Student: Which surface of the target, an Escherichia coli FaeA/PapI family transcriptional regulator, does this nanobody cover?

Target: MNKNIAENIISFMEGQKKSAGRTFFSSREIAGAISLTVHQVRTGLEMLQAAGVVEKVKVRGENAWRWYLF

Starting nanobody: QVQLVESGGGLVQAGASLRLSCAASGSTSTGRILFMGWYRQAPGKQRELVAAIYGPRGTINYADSVKGRFTISRDRAKNMVYLQMNSLKPEDTAVYYCNFHTKPGFILDISWGQGTQVTVSS

Computed backbone of the complex, before any changes:
């Protein structure tokens, strides 16, 4: 398995942060943007969370989990 | 949740300066502050990021269009964020909004101010 999935995720998220000021994302949105499965993206996000780069959060008023980029 | 109130907007001529302030009030159970930022929205355009301070490290980012002219700053003790806007141009005309992200526990709270109008005439 290619080990650069986490790098692709962070590149997308950091790009969105810089260009649009975005700080949190769904796994499905990321998967669509970088052409990976939701499972691949979730696995990469869990690695990034273990590294302290992202954190799984629940946005108040929404009934779904998101991933916050620090 | 905090409530945010912007102030400092107005009508000025090109080349002038304004200082925007954003005051947080409301519940004291806000958790960590992860983001403090200023956005703006001109008529017929999407809301865009102007300047932001990220997380506990305080990394600062500016939109290219305001870099060198605008300065974001904060007072962490008072939960205030400021935007010093120098050398204003008609293109800076917009409603300016402040935005805070706070995290009590695992819940992300997102708060927006009501906006303050900045109008720059030629």

Tutor: It covers a helix end and loop around target Lys17 to Phe24, and the strands and loops from Glu55 to Phe70. Nanobody numbering is sequential along the chain. The structures and binding changes are all computed, with nothing measured. Each mutant is built on and compared with the reference, the best design so far.

Student: Binder Asn61, in CDR2, grazes target Lys17 and Lys18. Tryptophan in place of Asn61: keep or toss?

Tutor: Toss; predicted binding worsens. The ring rests on Lys18, but may be too bulky for this polar spot.

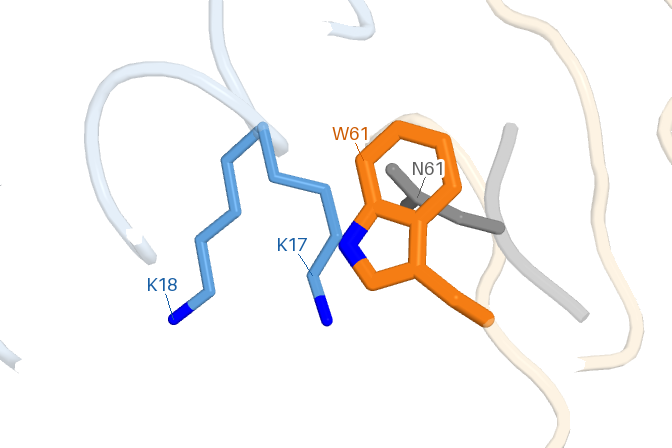
Tryptophan in place of Asn61 by target Lys17 and Lys18, with the old side chain gray, the new orange and target residues blue. Dashes in these pictures mark polar contacts in a single prediction; the text follows the consensus of the predictions, so the two can differ.

Student: In CDR3, Lys103 contacts target Val57 and forms a salt bridge with Glu55. Is leucine in place of Lys103 an upgrade or a downgrade?

Tutor: A predicted upgrade, and our new reference. Leucine gives up the bridge but retains Val57, which probably prefers a hydrophobic neighbor.

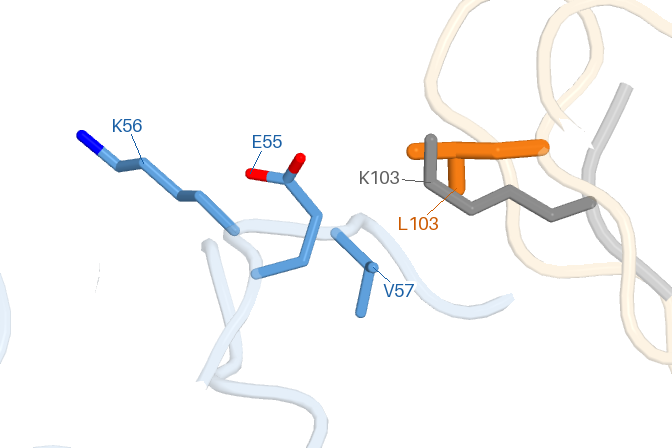
Leucine in place of Lys103, by target Glu55, Lys56 and Val57.

Student: CDR1's Leu34 lies against target Tyr68 and Phe70, and CDR2's Gly55 brushes Phe70. What would you expect from phenylalanine in place of Leu34 with methionine in place of Gly55?

Tutor: Expect much weaker binding. No reliable pose emerges. Either larger residue might crowd the target's rings.

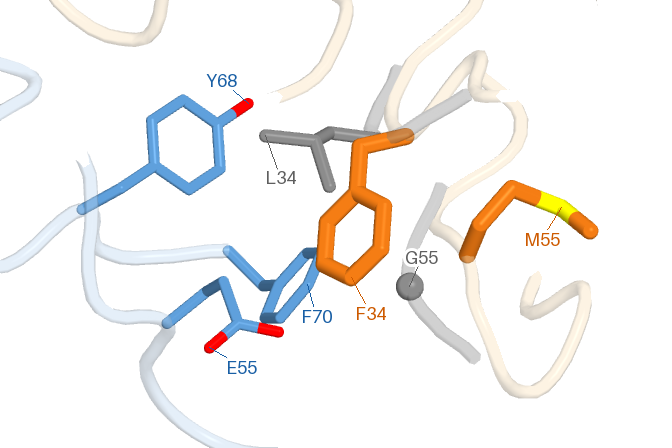
Phenylalanine at 34 and methionine at 55, overlaid on the reference pose by target Glu55, Tyr68 and Phe70.

Student: And just methionine in place of Leu34, against those same rings: keep or toss?

Tutor: Toss; modelled binding drops sharply, again without a trustworthy pose. Leucine's branched shape may matter more than hydrophobicity alone.

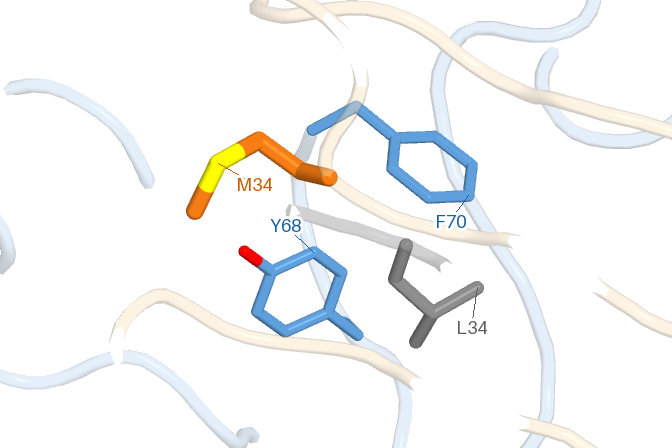
Methionine in place of Leu34, by target Tyr68 and Phe70.

Student: CDR3's His101 touches and hydrogen-bonds to target Tyr68. Is glutamate in place of His101 a step up or down?

Tutor: Up, by prediction, so it joins the reference. Glutamate hydrogen-bonds to both target Thr23 and Tyr68, whose hydroxyls plausibly suit a carboxylate. The binder shifts, bringing its Phe35 and Tyr39 onto target Gly21, while its Arg32 loses a salt bridge to Glu55.

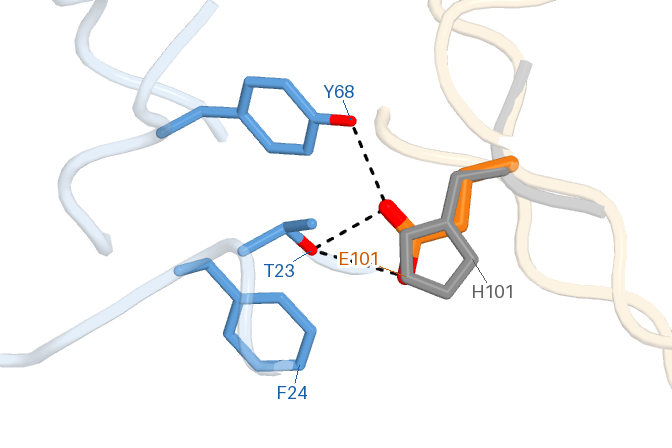
Glutamate in place of His101 by target Thr23, Phe24 and Tyr68, with the old binder overlaid on the new pose.

Student: CDR3's Phe106 leans on target Glu55 and pairs backbones with Lys58. What should glutamine in place of Phe106 do?

Tutor: Expect roughly unchanged binding; the reference stands. Glutamine hydrogen-bonds to target Lys56's backbone and meets Trp65. The Lys58 pairing survives, and may be what counts.

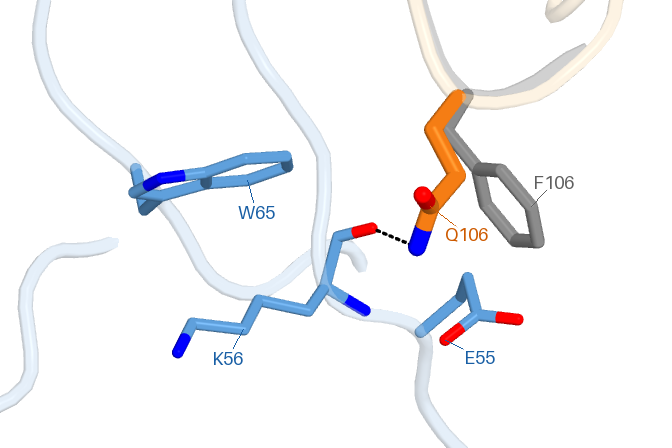
Glutamine in place of Phe106, by target Glu55, Lys56 and Trp65.

Student: CDR3's Leu108 nestles among target Phe24, Val57, Val59 and Tyr68, with backbone bonds to Lys58 and Arg60. Valine in place of Leu108: keep or toss?

Tutor: Toss; predicted binding is far worse, with no dependable pose. Valine is probably too short for this hydrophobic pocket.

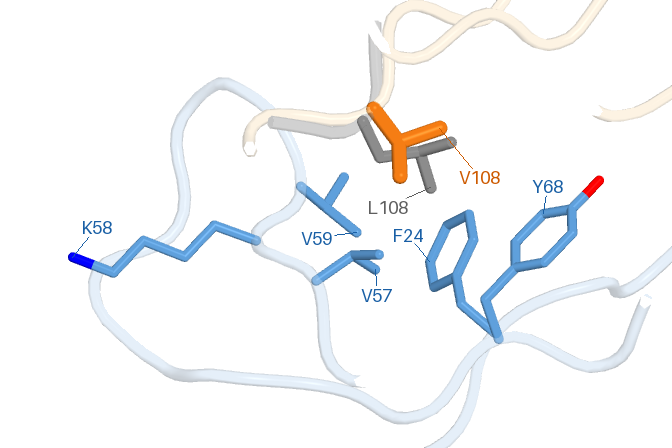
Valine in place of Leu108, by target Phe24, Val57, Lys58, Val59 and Tyr68.

Student: CDR1's Phe35 covers target Gly21 and Thr23. How does glutamine in place of Phe35 compare with the reference?

Tutor: It is a large predicted downgrade. Glutamine only skims target Thr23 and Tyr68, and the binder moves, losing contacts with Lys18 and Ala20. That loop seems to want a flat ring.

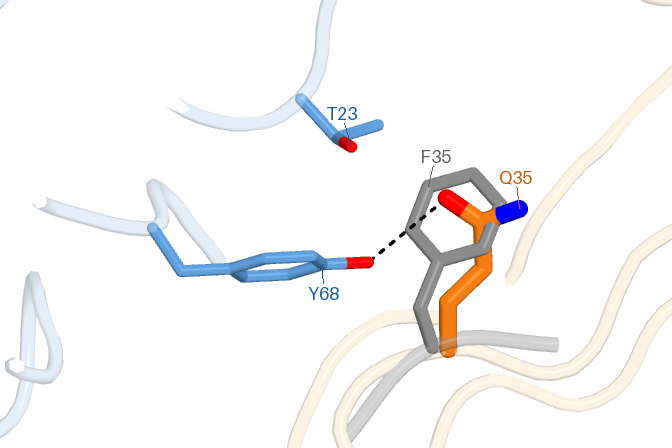
Glutamine in place of Phe35 by target Thr23 and Tyr68, with the old binder overlaid on the new pose.

Student: CDR1's Arg32 now hardly reaches target Phe70. What would you expect from threonine in place of Arg32?

Tutor: Weaker binding, likely. Threonine makes no lasting target contact, though so faint a lost touch hardly explains the decline.

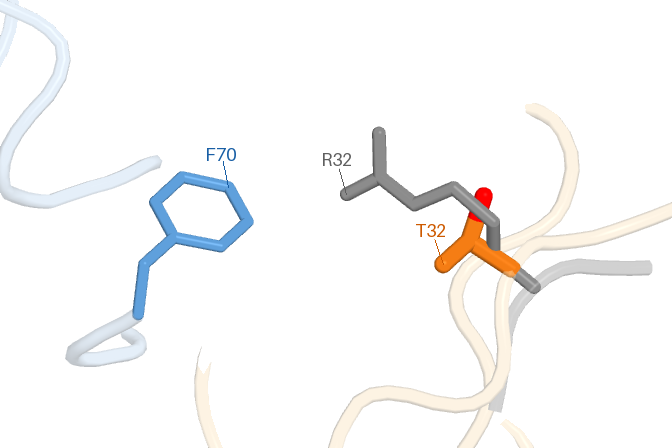
Threonine in place of Arg32, by target Phe70.

Student: CDR2's Tyr54 rests on target Lys17. Alanine in place of Tyr54: keep or toss?

Tutor: Toss; computed binding falls steeply. The binder shifts, alanine meets target Phe70, and Gly21 loses its partners. Contact with Lys17 may help hold that end down.

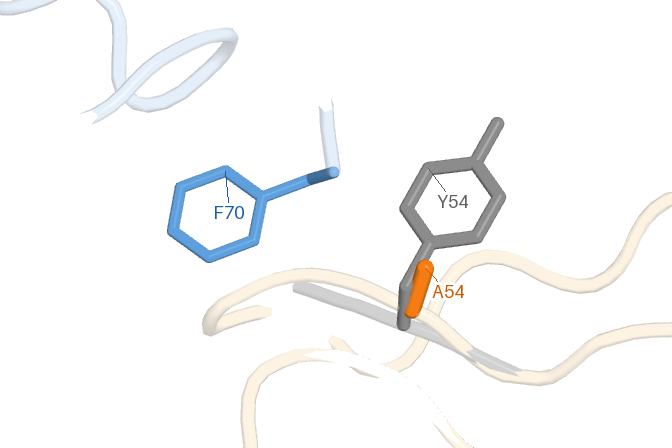
Alanine in place of Tyr54 by target Phe70, with the old binder overlaid on the new pose.

Student: Take the residues on target Lys17 and in the pocket together. Is lysine in place of Tyr54 with isoleucine in place of Leu108 an upgrade or a downgrade?

Tutor: A big predicted downgrade. Lysine puts positive charge near Lys17, and the pose shifts off target Gly21. Isoleucine occupies the pocket but loses the backbone bond to Arg60. Either could be responsible.

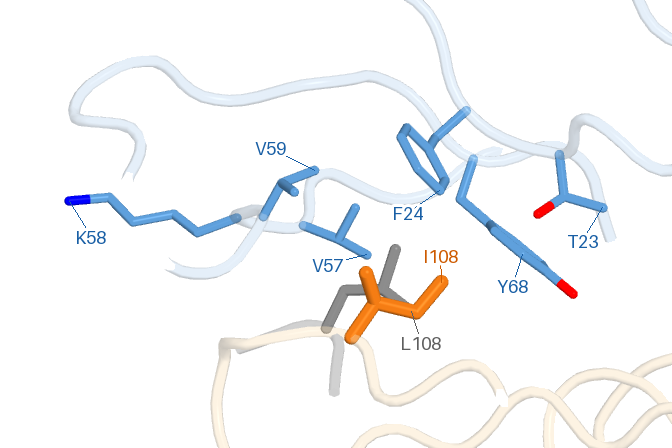
Isoleucine in place of Leu108, by target Thr23, Phe24, Val57, Lys58, Val59 and Tyr68.

Student: Beside the pocket-filling Leu108, binder Ile110 touches target Phe24. What about tyrosine in place of Leu108 with phenylalanine in place of Ile110?

Tutor: Expect far weaker binding. No convincing pose forms. The rings may overfill the site, though their effects can't be separated.

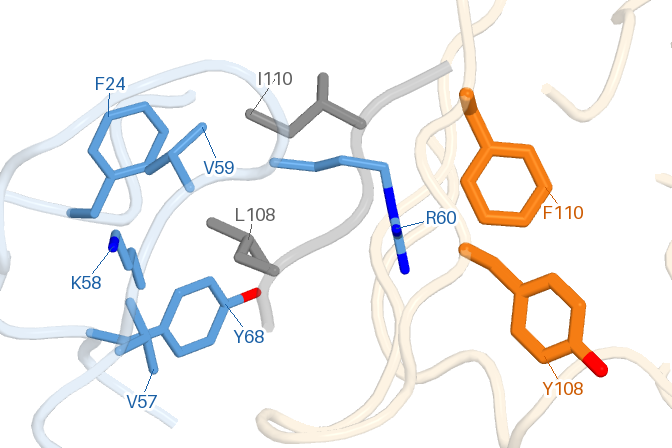
Tyrosine at 108 and phenylalanine at 110, overlaid on the reference pose by target Phe24, Val57 to Arg60, and Tyr68.

Student: Back to the residue on target Glu55 and Lys58. Leucine in place of Phe106: keep or toss?

Tutor: Either; predicted binding barely moves, so phenylalanine stays. Leucine preserves both contacts, suggesting the ring is dispensable.

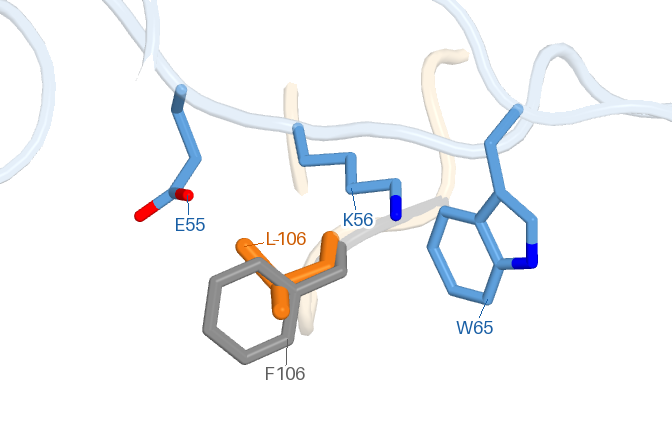
Leucine in place of Phe106, by target Glu55, Lys56 and Trp65.

Student: Binder Glu101 hydrogen-bonds to target Thr23 and Tyr68. Is glutamine in place of Glu101 a step up or down?

Tutor: A long way down in the predictions. Both bonds persist, although the binder loosens around target Lys18 and Ala20. Since the shapes are so similar, the charge probably matters, perhaps by strengthening those bonds.

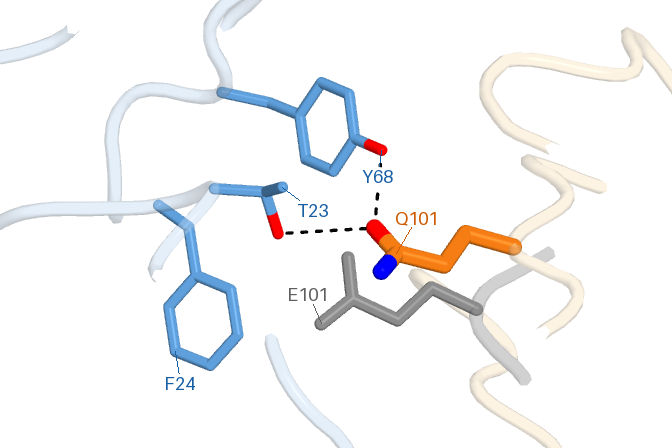
Glutamine in place of Glu101, by target Thr23, Phe24 and Tyr68.

Student: Over target Gly21 and Thr23, what would you expect from tryptophan in place of Phe35?

Tutor: Expect similar binding, leaving the reference unchanged. Tryptophan covers both and reaches target Lys17, while binder Tyr54 gains a hydrogen bond to Glu14. Either aromatic ring apparently serves.

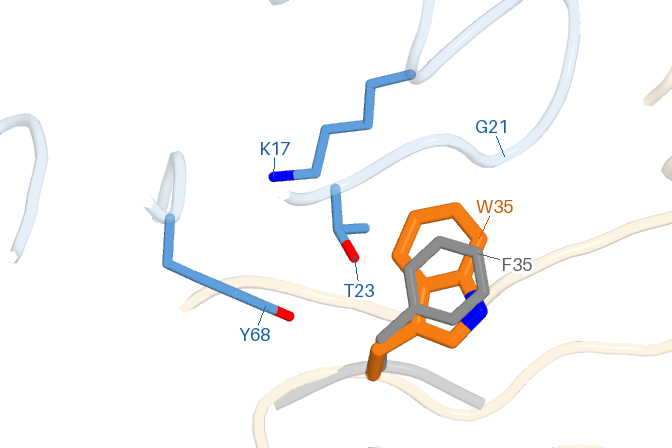
Tryptophan in place of Phe35, by target Lys17, Gly21, Thr23 and Tyr68.

Student: Binder Asn61 now touches target Lys18 and hydrogen-bonds to its backbone; Phe106 still meets Glu55 and Lys58. Glutamine in place of Asn61 with lysine in place of Phe106: keep or toss?

Tutor: Either; modelled binding is about the same, and neither is carried forward. Glutamine touches Lys18 without the hydrogen bond. Lysine retains only the Lys58 backbone pairing, again suggesting a tolerant position.

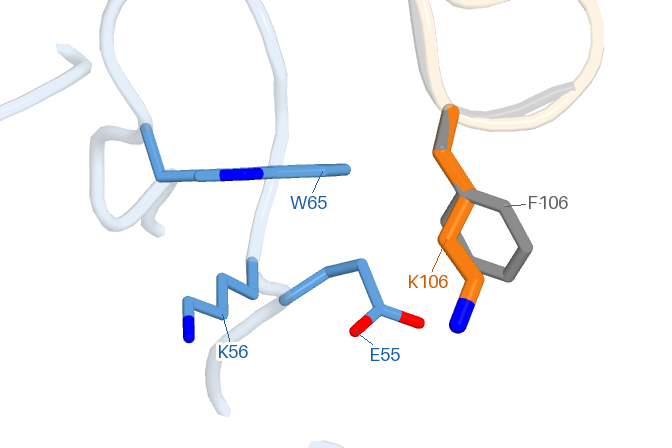
Lysine in place of Phe106, by target Glu55, Lys56 and Trp65.

Student: Against target Gly21 and Thr23, is isoleucine in place of Phe35 an upgrade or a downgrade?

Tutor: A severe predicted downgrade, with no credible pose. Isoleucine is hydrophobic but presumably cannot replace a broad, flat face.

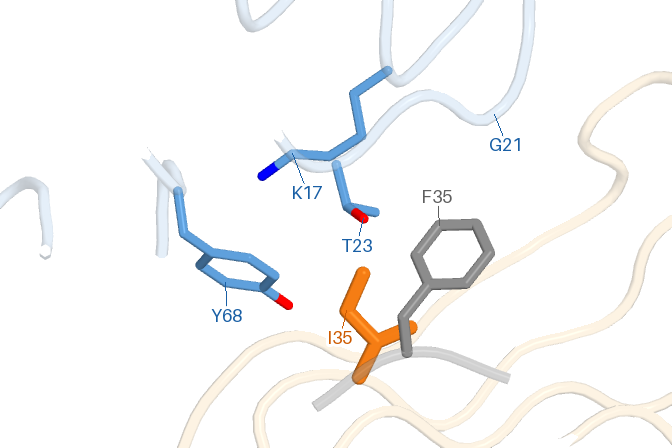
Isoleucine in place of Phe35, by target Lys17, Gly21, Thr23 and Tyr68.

Student: At the contact with target Lys17, what should leucine in place of Tyr54 do?

Tutor: Expect much weaker binding. Leucine still touches Lys17, and binder Leu103 loses target Phe70. Contacts explain little here; perhaps a plain aliphatic group offers lysine's charge too little.

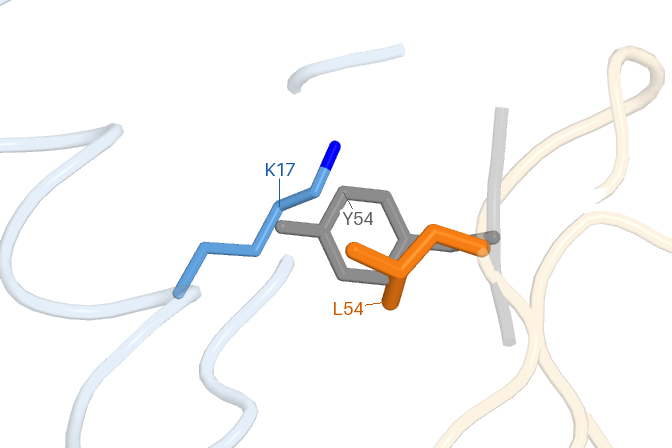
Leucine in place of Tyr54, by target Lys17.

Student: Tyr54 sits on target Lys17, and CDR3's Pro104 just brushes Arg60. Aspartate in place of Tyr54 with phenylalanine in place of Pro104: keep or toss?

Tutor: Keep both; predicted binding improves. Aspartate forms a salt bridge with Lys17, while phenylalanine only brushes Arg60. Binder Ile110 also gains target Val59, and binder Arg57 comes near the like-charged Lys17. The bridge is a plausible cause, but neither mutation appears alone.

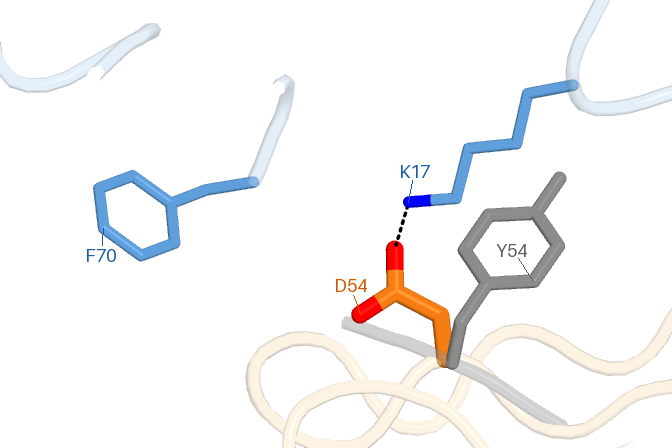
Aspartate in place of Tyr54, by target Lys17 and Phe70.

Student: Which design comes out best overall?

Tutor: That one, carrying Asp54, Glu101, Leu103 and Phe104. Its interface is confidently modelled, and its predicted binding is far better than the starting nanobody's.

Final nanobody: QVQLVESGGGLVQAGASLRLSCAASGSTSTGRILFMGWYRQAPGKQRELVAAIDGPRGTINYADSVKGRFTISRDRAKNMVYLQMNSLKPEDTAVYYCNFETLFGFILDISWGQGTQVTVSS

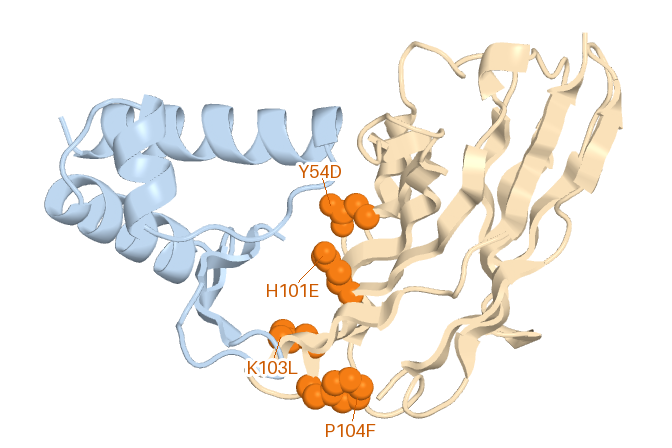
The final complex, target pale blue and binder pale orange, with side chains that differ from the start as orange spheres.

Student: So what does this target want from a binder?

Tutor: The predictions favor leucine at binder position 108, in the pocket of target Phe24, Val57, Val59 and Tyr68, with CDR3's backbone paired to Lys58 and Arg60. They favor leucine at 103 against target Val57, leucine at 34 against Tyr68 and Phe70, and an aromatic ring at 35 over Gly21 and Thr23.

Among polar contacts, they favor glutamate at 101 for the target's Thr23 and Tyr68 hydroxyls and, less certainly, aspartate at 54 facing Lys17. Position 106 accepts varied side chains, and arginine at 32 fares better than threonine.

They argue against shortening Leu108, neutralizing Glu101, methionine at 34, a nonaromatic residue at 35, alanine or leucine at 54, and tryptophan at 61.